The starting design is a 70-residue, three-helix minibinder that lies across a mostly helical face of its target, an exported protein from Erwinia.

Target sequence: MKKFALFLISVTALTVSQFARAEENCSSKTISWEVDNCSVRNKDATEAILNKEYSAAKKRIEEEYKSDSSIVKFQLKTLLETQRNWLKYREGQCKMEASLADEDSSAHLGMVSICINKLDKQRIAQFKEMPYG

Starting binder: SDEFKGLSKEELEELLALTKAQLPVYIAQAAALEAMDDDDYRFQSKDLAKHAVKVTTKVVEILEEALASQ

In silico complex, binder last:
Amino acid sequence: MKKFALFLISVTALTVSQFARAEENCSSKTISWEVDNCSVRNKDATEAILNKEYSAAKKRIEEEYKSDSSIVKFQLKTLLETQRNWLKYREGQCKMEASLADEDSSAHLGMVSICINKLDKQRIAQFKEMPYG
Amino acid sequence: SDEFKGLSKEELEELLALTKAQLPVYIAQAAALEAMDDDDYRFQSKDLAKHAVKVTTKVVEILEEALASQ
């Protein structure tokens, strides 16, 4: 079963974007380390989608404002600055949510990963709304 | 760590094999992020990638010690 799960995870990671809810069910694991590691894999899959949607938003901004290079420059610069600030927000928020677990523990890694997965999904939705106008 | 004490030798061996297989994936992710430009939005994930390597390495060590004590 675990060998099949690793194999399926590799294949699923290549195709996970087809359905918004194609995440692994981490609650089916019985060992805490397996639960926490499952949360890391789900976070990695969502972060790959976040990267893709950021790039797609950049392309939509470039196309929408292609006739005015100063608007394109402003939008792309502001998007990058906002993303960097958002990443700092994500880091702080997820440190707070994981703060009761020992920093060296798999529980800490799992709690951070659940938090990141959640915030990444929210940011993905924001990227999909871009550009404004 | 106490969660591993109730496992059979076969269960520990399987869990160790799976954890060892995952470790190089996390190492490659951390190395890839370290090589990225500061302008890439994924730059902020470097600490998390290193954390996954650190924790996974520790779990390998714990599992190896549990097996050695069998």

At one end of the interface, the binder's Phe4, Thr19, Val55, Thr56 and Val59 gather around target Trp33. In the middle, binder Tyr26 meets target Asn37 and Val40, while the third helix covers target Leu109. At the other end, binder Tyr41 sits among the target's Asn51, Tyr54, Gln83 and Leu87. All structures and outcomes here reflect how a prediction model sees the interface, and none is a laboratory measurement.

The first step swaps in Q29G, and the predicted effect is positive. Binder Gln29, on the second helix, donates a hydrogen bond to target Asp44, whereas glycine makes no lasting contact. That bond appears dispensable, though the contacts do not explain the gain. This variant becomes the running best, the design on which each step is built and against which it is judged.

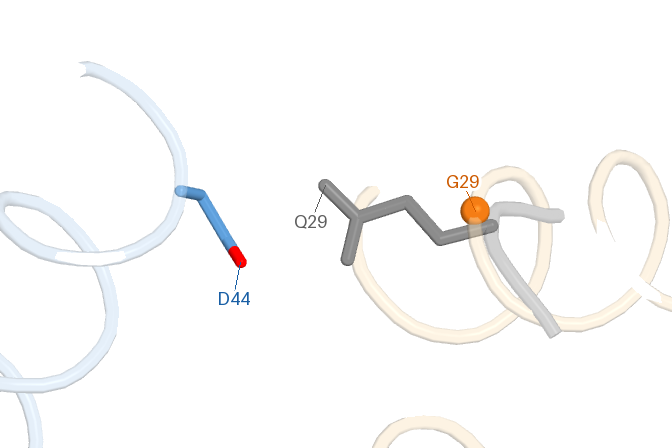
Q29G beside target Asp44, with the old side chain in gray, the new one in orange and target residues in blue. Here and below, any dashes link polar atoms that lie close in one sampled model; the description keeps to bonds found in a majority of the models.

With Y41E, the design is less likely to bind, by the model. On the third helix, binder Tyr41 hydrogen-bonds to target Asn51 and rests against Tyr54, Gln83 and Leu87. Glutamate keeps only the target's Tyr54, adding Leu80 and a salt bridge to Lys58. Here the charge pair seems not to repay the loss of the ring, and tyrosine stays.

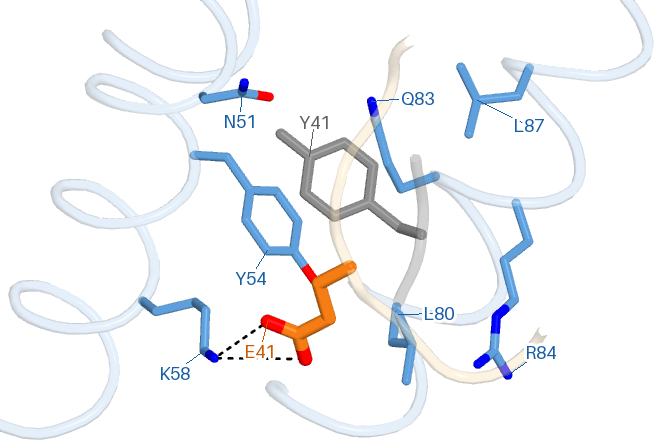
Y41E among target Asn51, Tyr54, Lys58, Leu80, Gln83 and Leu87.

A52T raises the modelled likelihood of binding. Both alanine and threonine at this third-helix position touch target Leu109, although binder His51 loses its contact with that leucine after the swap. The larger, branched threonine may fit the hydrophobic surface more closely. Thr52 is carried forward.

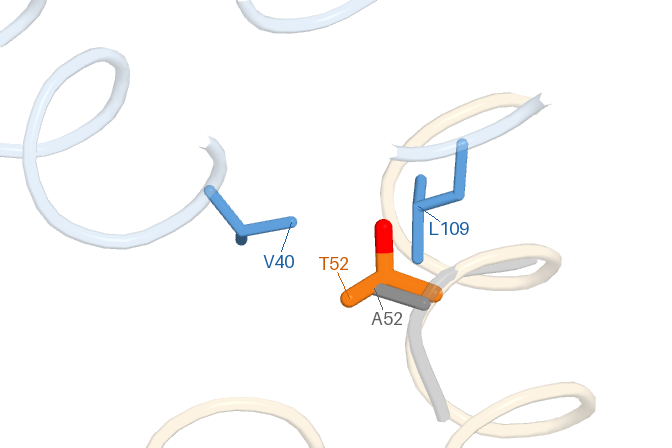
A52T with target Val40 and Leu109.

The pair Y26F/Y41F has a strongly negative predicted effect. Both rings keep their packing, but without hydroxyls, binder position 26 loses its hydrogen bond to target Asn37 and position 41 its bond to target Asn51. Binder Gln22 bonds to that same Asn37 instead, apparently without making up the difference. This step alone cannot divide the blame, and neither swap is kept.

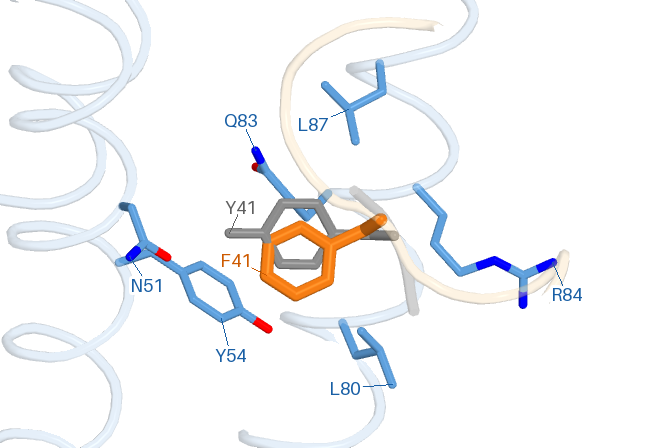
The Y41F half of the pair, with target Asn51, Tyr54, Leu80, Gln83 and Leu87.

V59T leaves the design much less likely to bind, by the model. Binder Val59, on the third helix, lies against target Trp33. Threonine does too, but binder Thr56 slips off that ring and the backbone of binder Asp39 loses a hydrogen bond to target Arg84. Since threonine is roughly valine with a hydroxyl in place of a methyl, polarity beside the tryptophan is a plausible cause.

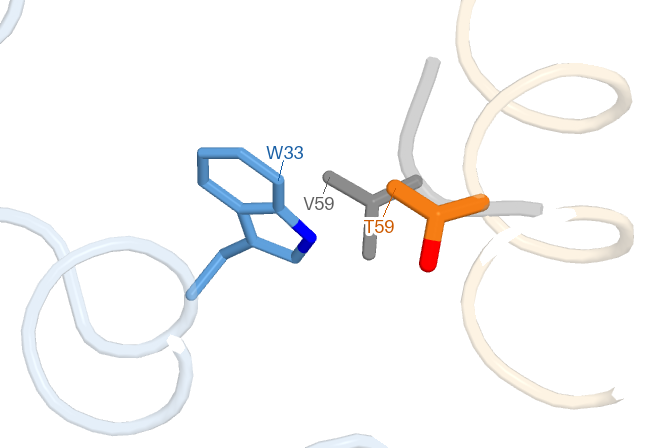
V59T against target Trp33.

Y41F alone makes no appreciable difference to the prediction, so the running best keeps tyrosine. Phenylalanine gives up the hydrogen bond to target Asn51 but still nestles among the target's Tyr54, Leu80, Gln83 and Leu87. The ring seems to matter more than its hydroxyl. By inference, the large loss with Y26F/Y41F comes from Y26F, by itself or in combination.

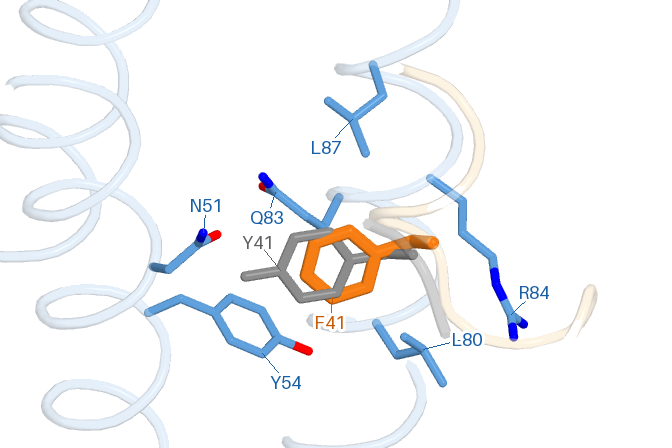
Y41F surrounded by target Asn51, Tyr54, Leu80, Gln83 and Leu87.

For V59P, the predicted effect is sharply negative. Proline still touches target Trp33, as valine does, so the contacts offer no explanation. Proline lacks the backbone NH needed for helical hydrogen bonding, however, and may disturb the binder's third helix. Val59 remains.

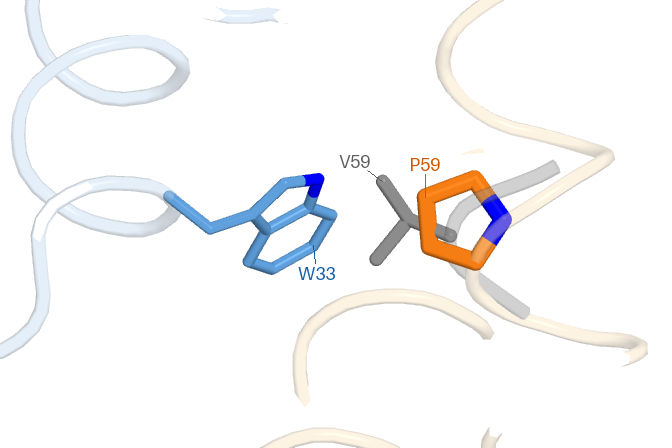
V59P next to target Trp33.

After E3R, the model finds the design about as likely to bind as before. Binder Glu3, on the first helix, touches target Ser32 and hydrogen-bonds to the backbone of target Trp33, while arginine bonds to target Ser106 instead. One polar contact may simply stand in for another, despite the reversed charge. The swap is not adopted.

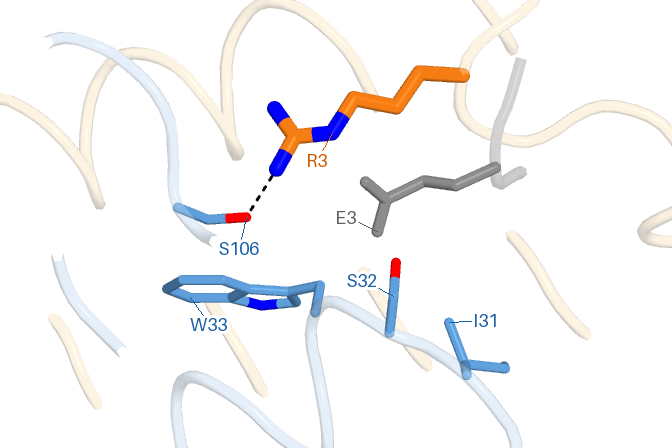
E3R with target Ile31, Ser32, Trp33 and Ser106.

Predicted binding becomes far less likely with Q44V/T56N, both on the third helix. Valine retains binder Gln44's contact with target Leu87 but cannot supply its hydrogen bond to the backbone of target Arg84. Binder Asn56 still meets target Trp33, with a more polar side chain than threonine, and binder Leu15 parts from that ring. Either swap could be responsible, and both are dropped.

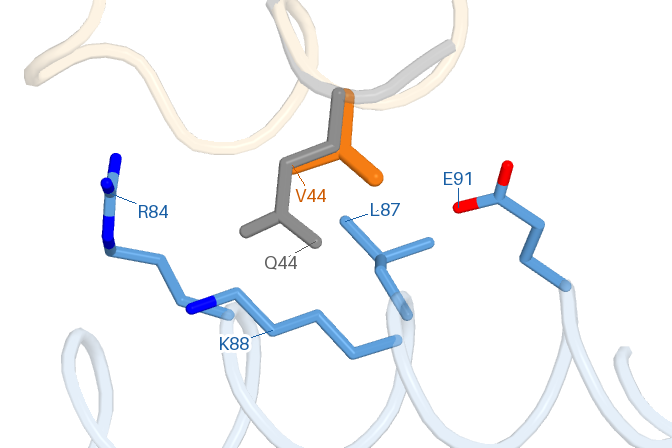
Q44V near target Arg84, Leu87, Lys88 and Glu91.

L15E/T52M has a large negative effect in the model. Binder Leu15, on the second helix, touches the target's Ile31, Trp33 and Glu34. Glutamate gains a hydrogen bond to the tryptophan, but leaves the isoleucine and brings a like charge near target Glu34. Binder Met52 stays on target Leu109, while binder Tyr26 loses target Asn37 and Val40. Charge repulsion and crowding by methionine are both plausible, and this step does not separate them.

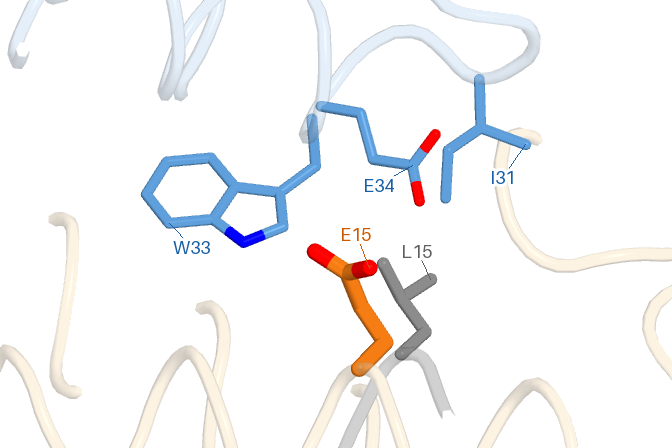
L15E with target Ile31, Trp33 and Glu34.

Swapping in L15Y/Y41E makes binding much less likely, by the model. Binder Tyr15 keeps target Ile31 and Glu34 but misses Trp33, and binder Glu41 holds none of the tyrosine's contacts. Binder Phe43 moves onto the target's Asn51, Tyr54 and Gln83, suggesting a shifted pose. Disturbing both ends of the interface together may account for the size of the loss.

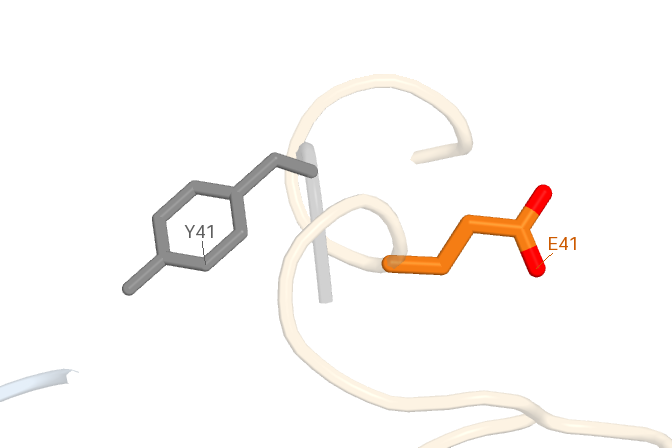
Y41E with the old binder laid onto the new pose, and no target residue near enough to draw.

The predicted effect of Q44I is negative. Isoleucine touches the target's Arg84, Leu87 and Lys88, and binder Asp39 gains a salt bridge to that arginine. Yet the glutamine's hydrogen bond to the backbone of target Arg84 is gone, as with valine. Extra packing seems a poor substitute for that bond, and binder Gln44 stays.

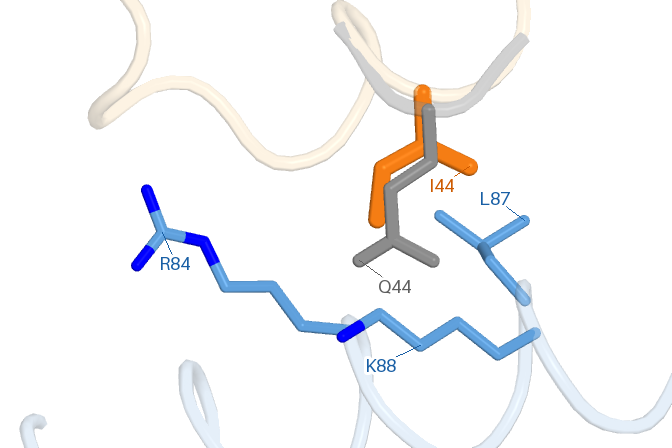
Q44I beside target Arg84, Leu87 and Lys88.

I27E yields a design that the model finds more likely to bind. Neither side chain at this second-helix position stays in touch with the target, so the contacts do not account for the result. Glutamate may suit the binder's own surface or helix better than a hydrophobic, branched isoleucine. The swap joins Q29G and A52T in the running best.

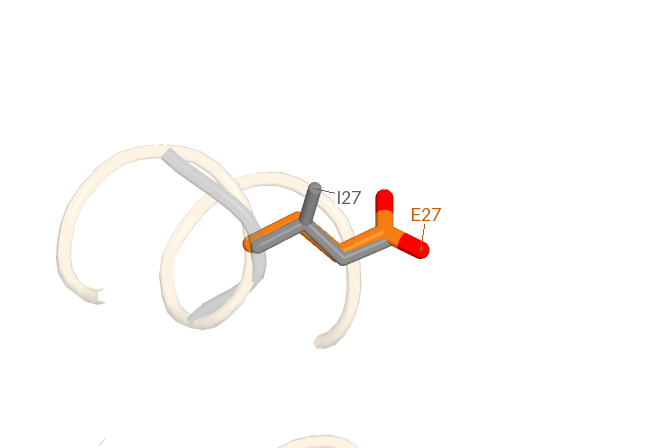
I27E, with no target residue close enough to show.

With P24A/Y41E, the predicted effect is about neutral, and the running best stands. Binder position 24 makes no persistent target contact either way. Binder Glu41 keeps target Leu80 and pairs with target Lys58, while binder Phe43 takes over target Tyr54 and Gln83. Losing the tyrosine is therefore tolerable in this setting. The binder's Ala24 or Glu27 may offset the cost, as may its Phe43, though a similar shift does not rescue L15Y/Y41E.

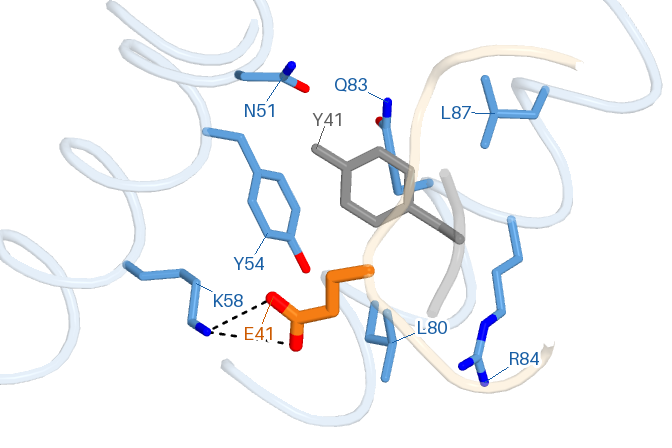
Y41E from the P24A/Y41E pair, with target Asn51, Tyr54, Lys58, Leu80 and Gln83.

P24A/I62E has a positive predicted effect. Neither position, on the second and third helices respectively, engages the target before or after. Elsewhere, binder Lys54 gains a salt bridge to target Asp104, and binder Glu3 shifts its hydrogen bonding from target Trp33 to Ser32. The binder's Phe4 and Leu15 lose some packing. Removing a helical proline or making the surface more polar could help indirectly, but neither is isolated. Both swaps are kept.

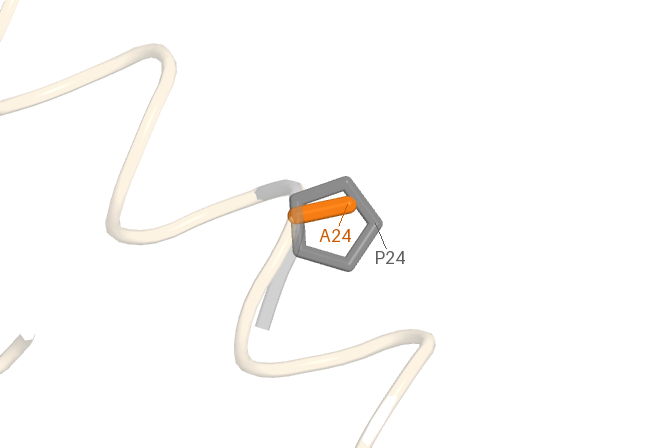
P24A, with no target residue within drawing range.

R42N/V55H lowers the modelled likelihood of binding. Binder Asn42 only grazes target Asn51, where arginine rests against it. Binder Val55 touches target Ser106 and Leu109; histidine leaves the leucine, reaches the target's Trp33 and Ser105, and hydrogen-bonds to its backbone at Asp104 and Ser106. Meanwhile, binder Lys54 loses its salt bridge and binder Tyr41 loses target Leu87. These losses may outweigh the new bonds, though neither swap can be singled out.

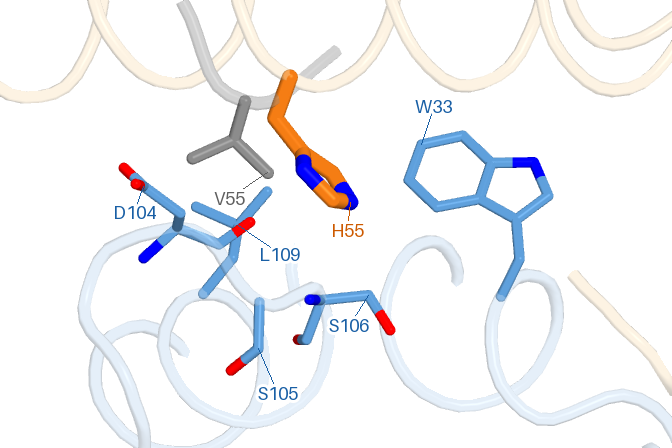
V55H with target Trp33, Asp104, Ser105, Ser106 and Leu109.

The best design overall carries P24A/I27E/Q29G/A52T/I62E. By the model, it is far more likely to bind than the start, and its interface is predicted with confidence.

Final binder: SDEFKGLSKEELEELLALTKAQLAVYEAGAAALEAMDDDDYRFQSKDLAKHTVKVTTKVVEELEEALASQ

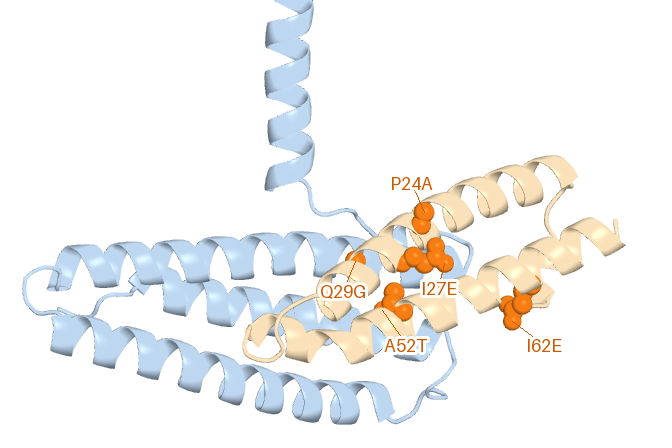
The final complex, with the target in pale blue, the binder in pale orange and side chains that differ from the start as orange spheres.

Against this target, the predictions favor a binder that surrounds target Trp33 and its neighbors with compact or aliphatic side chains: Leu15, Thr19, Thr56 and, on the clearest evidence, Val59. Over target Leu109, they prefer threonine to alanine at binder position 52, with Val55 alongside. The hydrogen bonds that appear worth keeping run from binder Tyr26 to target Asn37 and from binder Gln44 to the backbone of target Arg84. Binder position 41 is most reliably served by an aromatic ring, either tyrosine or phenylalanine, while position 3 accepts glutamate or arginine. Among binder positions left without target contact, the model favors Gly29, Glu27, and Ala24 together with Glu62.

The predictions argue against threonine or proline at binder position 59, branched hydrophobic residues at 44 and, in most settings tried, glutamate at 41. Paired swaps also suggest caution about removing binder Tyr26's hydroxyl, placing an acid near target Glu34, or putting bulkier side chains at binder positions 52 and 55.